# Side-chain swaps in a minibinder against an Anaerocolumna jejuensis protein

The target was the dinitrogenase iron-molybdenum cofactor biosynthesis domain-containing protein of Anaerocolumna jejuensis DSM 15929.

Target sequence: MSYRVGFASIDGAVVDEHFGSARYWQIYDIDAKETFVETRKTAAKCAGHCEGGFDHILAVLDDCDALFVSRIGESAAAVMIAKGKRVFEAQGAVEDIIAELIENDYWSMSHGSDI

Starting binder: NRAVAVTEEPDGGRLRVIAEPEPDPEPEPGNPLNLFLFTFERRARGGEWRELLPLPVRRKNVPKNMKRVARRIGVPESEVLPVAEEALRELLAQ

Co-folded model of the target and the binder:
């Protein structure tokens, strides 16, 4: 079973952008292997700080099940979680995080428990 | 400023890479051209160019990113990397 992950990362090498100021998101589908979907751009000026709060970023990342960011504020995290997303603060290489997700099968185990 | 490089694929189609500077939110002193936006376009024989994906790439990460692109668009890395490097080389020569 696959799930969609967004990484706040300028060029996909490392998780290096804060949720509130992220300009680029690397979108992957994760199952037994990873599939790079696309890079999405968010408006840094409006990344959860403009009118309507988090509407823009929620619209851009609507289909993501999980988000990996270098930093996220408590209120922003609460909003994302309330929309059914898992949110992780992470440092390091995107490929290493993906390898860990696949090896430990985290989504399949957690998702089955939530039923 | 932008640069374009094109390569022909074995099936008669073409792969085109467009490189242009991307504003760097964390610029390095003494290294003004460190972040680039690459746009990949592909054309079947006799067809029109279709945009496949644009992505920002740091100069040091070009080989890693071209491996990721090659997998995503179903083209060998041996075709993607040289045409991307050519586009970047042309951009830097401007």
């Amino acid at each position: 079973m696959s799930y969609r992950v967004g990484f706040a990362s300028i060029d996909g090498a490392v998780v290096d952008e804060h949720f509130g100021s992220a300009r680029y998101w690397q979108i992957y589908d994760i199952d037994a292997k990873e599939t790079f979907v696309e890079t999405r751009k968010t408006a840094a000026k409006c990344a959860g700080h403009c009118e309507g709060g988090f509407d823009h970023i929620l619209a851009v990342l609507d289909d993501c099940d999980a988000l990996f960011v270098s930093r996220i504020g408590e209120s922003a995290a609460a909003v994302m979680i309330a929309k059914g997303k898992r949110v992780f603060e992470a440092q390091g290489a995107v490929e290493d995080i993906i390898a860990e997700l696949i090896e430990n099968d985290y989504w399949s185990m957690s998702h089955g428990s939530d039923i | 400023n932008r640069a374009v490089a094109v390569t022909e694929e074995p099936d008669g189609g073409r792969l085109r890479v467009i490189a242009e500077p991307e504003p760097d939110p964390e610029p390095e002193p003494g290294n003004p051209l460190n972040l680039f936006l690459f746009t990949f376009e592909r054309r079947a024989r006799g067809g029109e160019w279709r945009e496949l994906l644009p992505l920002p790439v740091r100069r040091k990460n070009v080989p890693k990113n071209m491996k990721r692109v090659a997998r995503r668009i179903g083209v060998p890395e041996s075709e993607v990397l040289p045409v991307a490097e050519e586009a970047l080389r042309e951009l830097l020569a401007q």

All structures and binding effects were computed by a prediction model rather than measured.

## Design 1: K64H+R68L+R72E

Per the model, K64H+R68L+R72E probably lowered affinity sharply. In the starting binder's first helix, Lys64 had formed a salt bridge with target Glu95, Arg68 had hydrogen-bonded to target Gln26, Tyr28 and the Asp11 backbone, and Arg72 to the target's Val37 backbone. The variant had no reliable pose, perhaps because shorter replacements could not reach these partners.

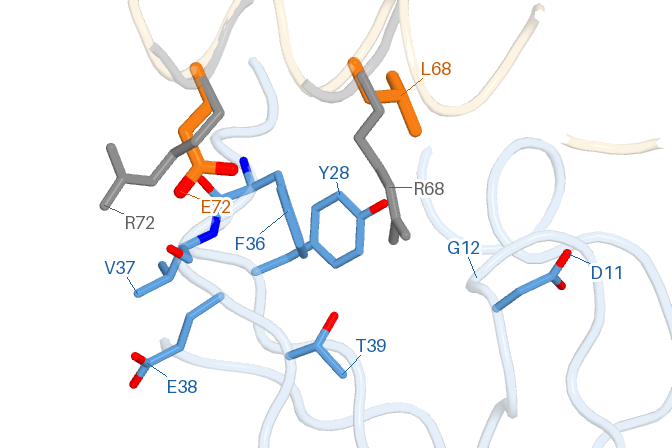
R68L and R72E overlaid on the earlier pose near target Asp11, Tyr28, Phe36 and Val37, with old side chains gray, new ones orange and target residues blue. These views use one predicted model apiece and draw its polar contacts as dashes; the text follows the consensus of the predictions, so the two can differ.

## Design 2: P54E+R58Y+N61K

The P54E+R58Y+N61K variant was predicted to perform far worse than the running best. Binder Arg58 and Asn61 had gripped target Asp11, while Pro54 only grazed target Thr39. No credible complex emerged, so added positive charge at binder position 61 was apparently not enough.

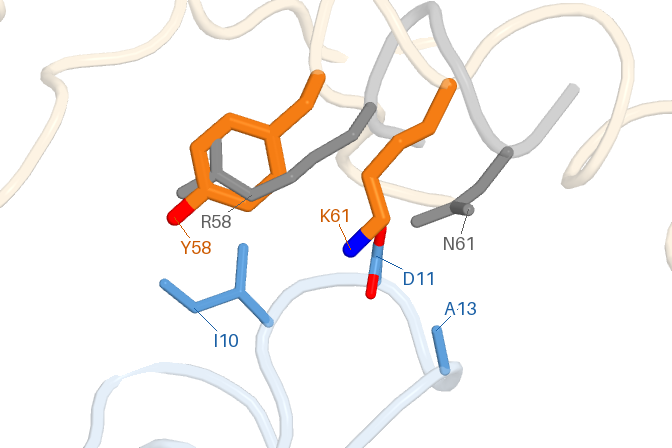
R58Y and N61K near target Ile10, Asp11 and Ala13.

## Design 3: L35V+L53H+R68H

For L35V+L53H+R68H, expected binding was much weaker than the running best's. Binder Leu35 and Leu53, both in strands, had covered target Ile10 and Phe36, respectively. Reduced hydrophobic cover and the loss of Arg68's hydrogen bonds might explain the uncertain placement.

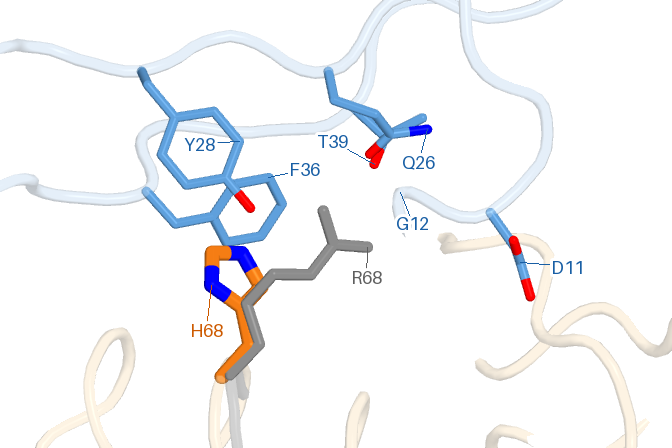
R68H overlaid on the earlier pose near target Asp11, Gln26, Tyr28 and Phe36.

## Design 4: E22Q+P56F+V57A

E22Q+P56F+V57A strongly disfavored predicted binding, leaving no dependable pose. Binder Glu22 had formed a salt bridge with target Arg23, which neutral glutamine cannot do. Phenylalanine may also have crowded binder Pro56's seat against target Tyr24 and Thr39. Binder Val57 had made little contact.

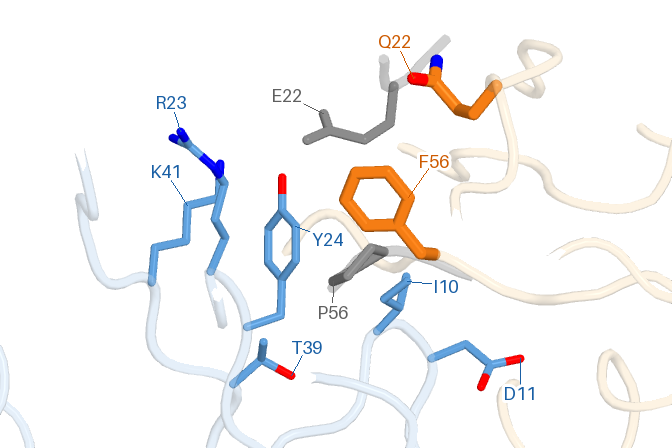
P56F and E22Q near target Arg23, Tyr24 and Thr39.

## Design 5: P10L+G30D+N65A

The model suggested that P10L+G30D+N65A greatly reduced affinity, and it could not settle on a complex. Binder loop residues Pro10 and Gly30 had no lasting target contact, whereas Asn65 had hydrogen-bonded to the target's Asp11 backbone. Losing that amide was a plausible cause, though the loop swaps might have affected folding.

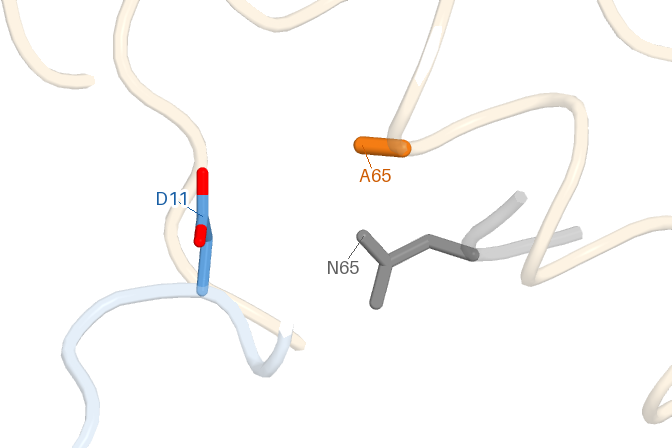
N65A beside target Asp11.

## Design 6: P25K+N61S+R68M

In the predictions, P25K+N61S+R68M fell far below the running best and docked unconvincingly. Binder Pro25 had rested against target Arg23, where lysine risked repulsion. Binder Asn61 and Arg68 had both held target Asp11, but serine has less reach and methionine lacks arginine's hydrogen-bond donors.

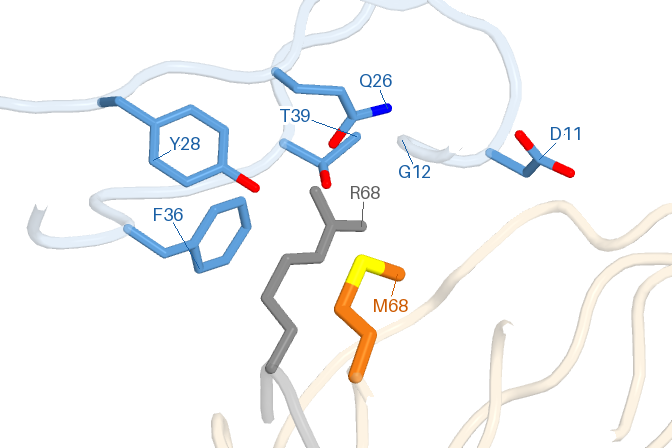
R68M near target Asp11, Gln26, Tyr28 and Phe36.

## Design 7: P25M+P56A+R72F

Expected binding for P25M+P56A+R72F was far weaker than the running best's, with no trustworthy pose. Removing the binder's prolines may have loosened the segments lying against target Arg23, Tyr24 and Thr39. Phenylalanine also lacked the donors that binder Arg72 had offered near the target's Val37 backbone.

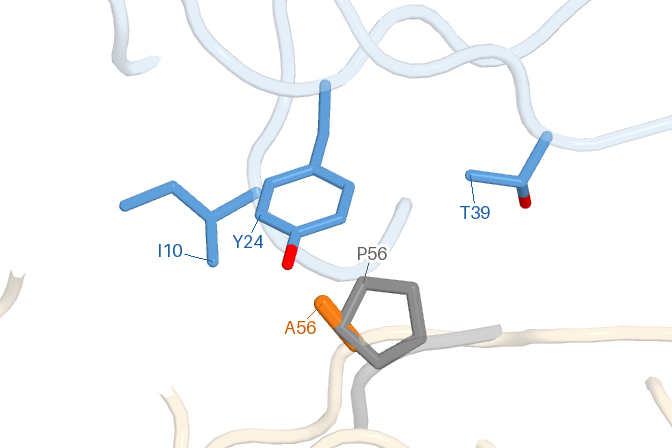
P56A near target Ile10, Tyr24 and Thr39.

## Design 8: P23E+V57K+R71N

P23E+V57K+R71N heavily disfavored modelled binding, and placement became uncertain. Binder Pro23 had hydrogen-bonded through its backbone to target Arg23, and Val57 had brushed target Asp11. The clearest chemical loss was binder Arg71's salt bridge to target Glu34, which neutral asparagine cannot form.

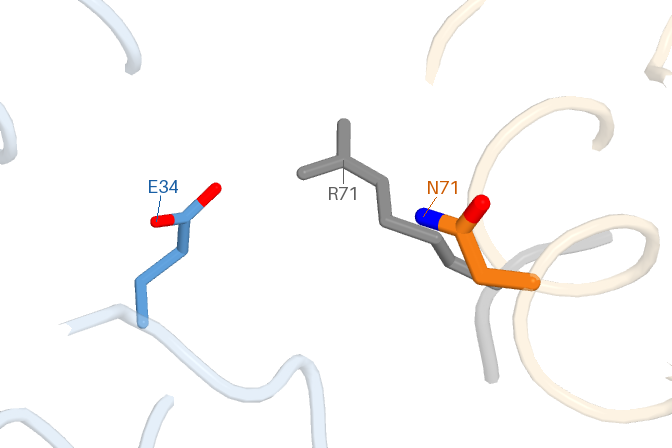
R71N overlaid on the earlier pose beside target Glu34.

## Design 9: E22D+N65Y+R71L

According to the model, E22D+N65Y+R71L probably cost a great deal of affinity. No firm pose remained. Aspartate kept binder Glu22's charge but may have fallen short of target Arg23 and Tyr24. The other swaps put a bulky ring by the target's Asp11 backbone and removed the charge facing its Glu34.

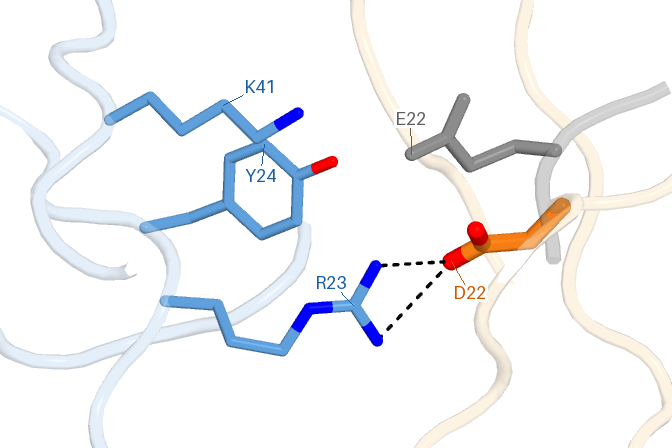
E22D near target Arg23, Tyr24 and Lys41.

## Design 10: L53I+N61D+R72E

The L53I+N61D+R72E variant fared far worse than the running best computationally, with no convincing complex. Isoleucine kept the binder hydrophobic opposite target Phe36. However, N61D placed an acid by target Asp11, and R72E reversed a charge near target Glu38, so repulsion was plausible.

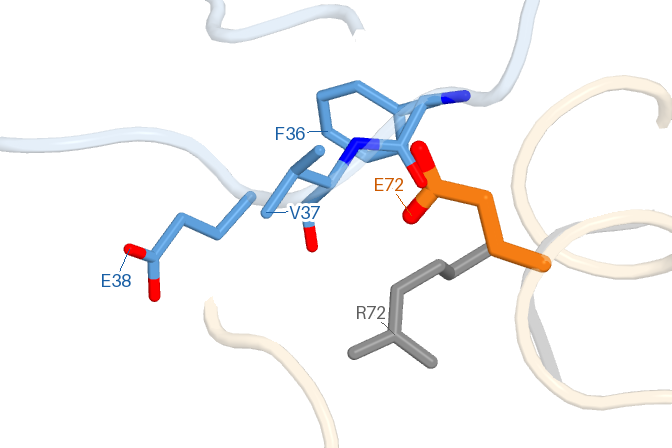
R72E overlaid on the earlier pose near target Phe36, Val37 and Glu38.

## Design 11: P23Q+L53Y+P56F

With P23Q+L53Y+P56F, binding was expected to be much weaker than the running best's. Aromatic rings replaced binder Leu53 and Pro56, which had fitted against target Phe36 and Tyr24, respectively. Crowding, or a more flexible binder loop without Pro23, might explain the unresolved pose.

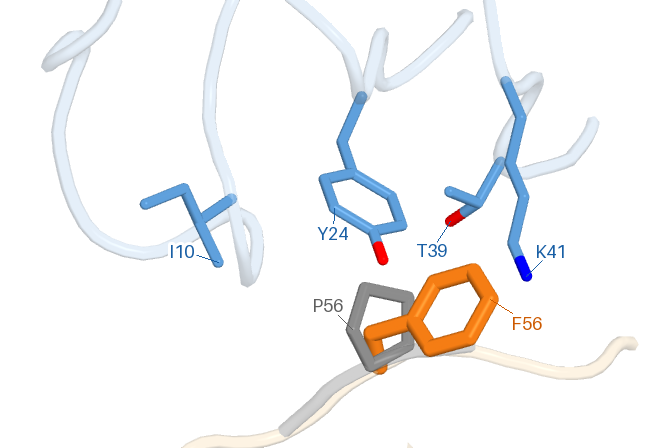
P56F near target Ile10, Tyr24, Thr39 and Lys41.

## Design 12: R58V+N61T+R71M

R58V+N61T+R71M markedly disfavored predicted binding and gave no reliable docking. Short, branched residues replaced binder Arg58 and Asn61 around target Asp11, while methionine could not pair with target Glu34. The binder probably lost complementarity to both acids.

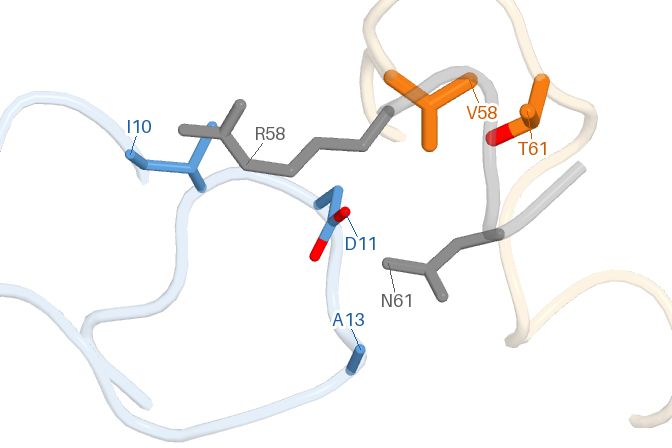
R58V and N61T near target Ile10, Asp11 and Ala13.

## Design 13: P10L+L53A+K60R

Per the model, P10L+L53A+K60R probably boosted affinity, and it replaced the starting design as the running best. Binder Ala53 gave up leucine's packing against target Phe36 and only skimmed target Thr39. Binder positions 10 and 60 made no persistent target contact before or after, so the contacts did not explain the gain.

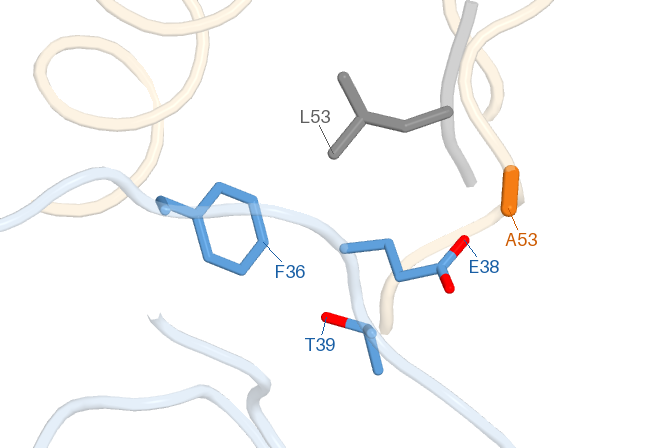
L53A near target Phe36, Glu38 and Thr39.

## Design 14: E48R+A53L+K64L

The E48R+A53L+K64L variant was predicted to perform worse than the running best and was dropped. Binder Leu53 packed against target Phe36 and Glu38, and position 64 moved from target Glu95 to Ala13. Elsewhere, binder Glu22 gained a salt bridge to target Lys41, and binder Pro56 lost contact with target Ile10. Binder position 48 stayed off the interface. These mixed changes offered no clear cause.

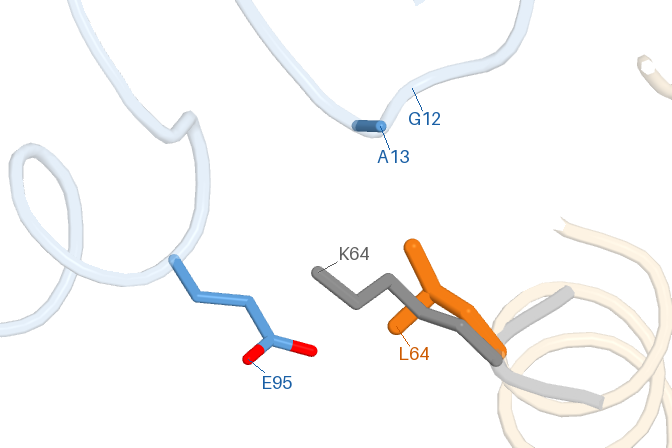
K64L near target Gly12, Ala13 and Glu95.

## Design 15: A53L+P54N+K64L

For A53L+P54N+K64L, expected binding was stronger than the running best's, and all three swaps were carried forward. Binder Leu53 again covered target Phe36, and Leu64 met target Ala13, both suitable nonpolar pairings. Binder Asn54, like the proline, only grazed target Thr39. Binder Glu22 paired with target Lys41, and binder Arg58 took over from Pro56 against target Ile10.

Design 14 had the same leucines, so the difference lay in adding P54N, omitting E48R, or both.

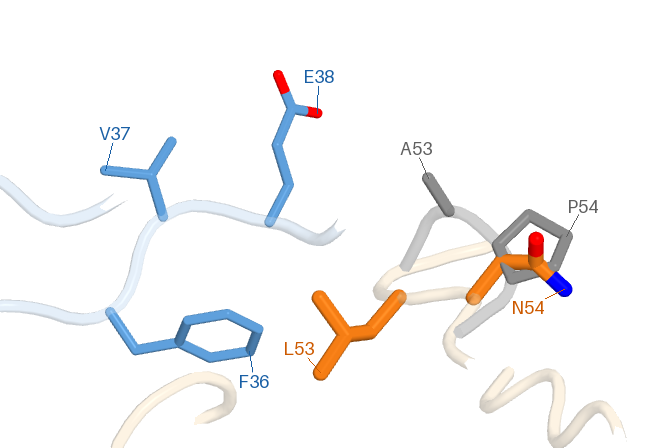
A53L and P54N near target Phe36, Val37 and Glu38, with the old binder overlaid on the new pose.

## Design 16: N31Q+G47S+P82A

N31Q+G47S+P82A had a roughly neutral influence on predicted binding and was not kept. None of these binder positions touched the target consistently, before or after. Binder Glu22 switched from target Lys41 to Arg23, Asn54 gained a hydrogen bond to target Lys41, and Arg58 left target Ile10, changes that may have balanced out.

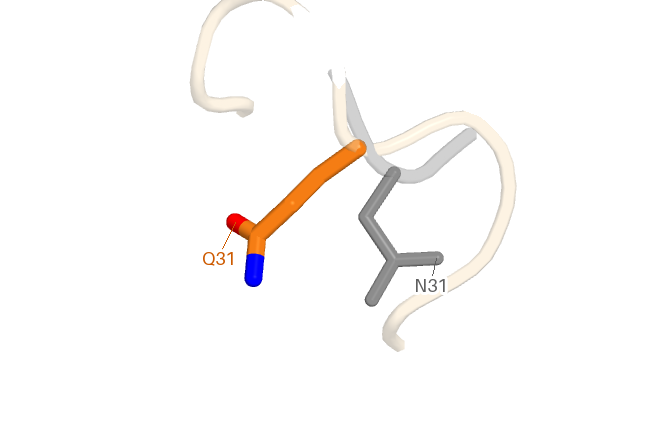
N31Q, with no target residue near enough to be drawn.

## Design 17: L55T+R68F+R72Y

The model indicated that L55T+R68F+R72Y probably lowered affinity steeply. Binder Leu55, Arg68 and Arg72 had all packed against target Phe36. No secure pose remained, suggesting that aromatic rings could not replace the arginines' combined packing and hydrogen bonding, or that threonine gave too little cover.

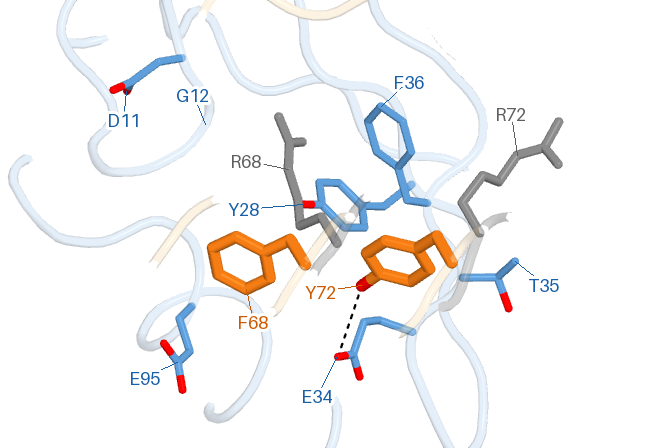
R68F and R72Y near target Asp11, Tyr28, Glu34 and Phe36.

## Design 18: L53K+L55I+N65D

Against the target, L53K+L55I+N65D was predicted to do far worse than the running best, without a credible pose. The binder leucines against target Phe36 became charged or differently branched. Aspartate also lacked the donor with which binder Asn65 could bond to the target's Asp11 backbone.

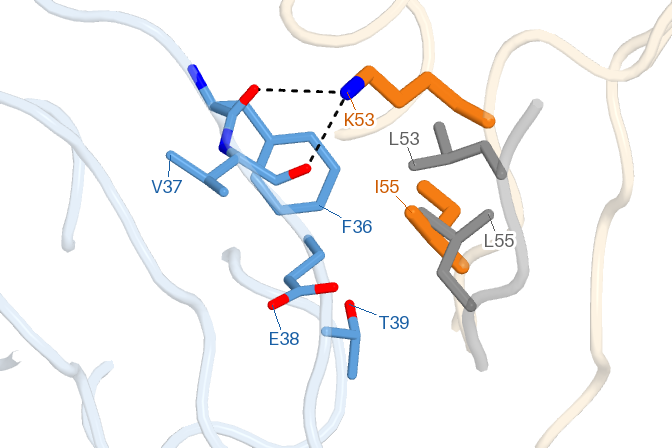
L53K and L55I near target Phe36, Val37, Glu38 and Thr39.

## What the predictions favored

Design 15 was the best overall, with a confidently modelled interface and far stronger predicted binding than the start. Its net changes were P10L+P54N+K60R+K64L.

Final binder: NRAVAVTEELDGGRLRVIAEPEPDPEPEPGNPLNLFLFTFERRARGGEWRELLNLPVRRRNVPLNMKRVARRIGVPESEVLPVAEEALRELLAQ

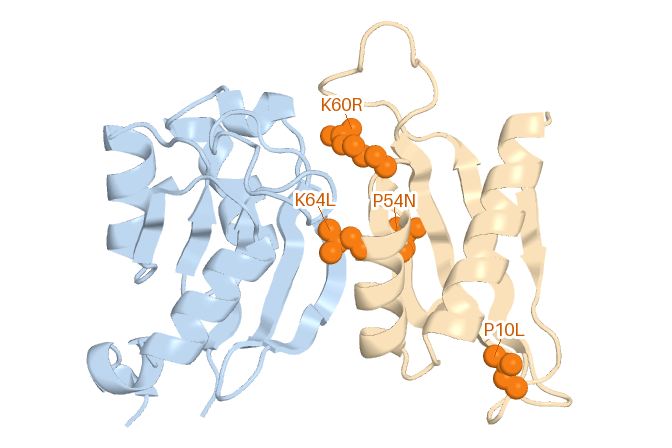
The whole final complex, with the target pale blue, the binder pale orange and side chains differing from the start as orange spheres.

No swap was tested alone, so the preferences at individual positions remained inferences.

The predictions favored hydrogen bonding around target Asp11, supplied by binder Asn61, Asn65, Arg68 and the Arg58 backbone. Long, basic side chains suited the binder's first helix: Arg68 also reached target Gln26 and Tyr28, Arg71 paired with target Glu34, and Arg72 bonded to the target's Val37 backbone. On the binder's loop, acidic Glu22 suited target Tyr24 and either Lys41 or Arg23.

Packing favored modest nonpolar residues: binder Leu53 and Leu55 against target Phe36, Leu35 against target Ile10, and Pro25 and Pro56 against target Tyr24. Binder position 53 also tolerated alanine, and position 64 accepted leucine despite losing target Glu95.

The predictions argued against acids near target Asp11, bulky rings at binder position 56, and removing the contacting arginines or Asn61 and Asn65. Every design that replaced one of those residues lost its reliable pose.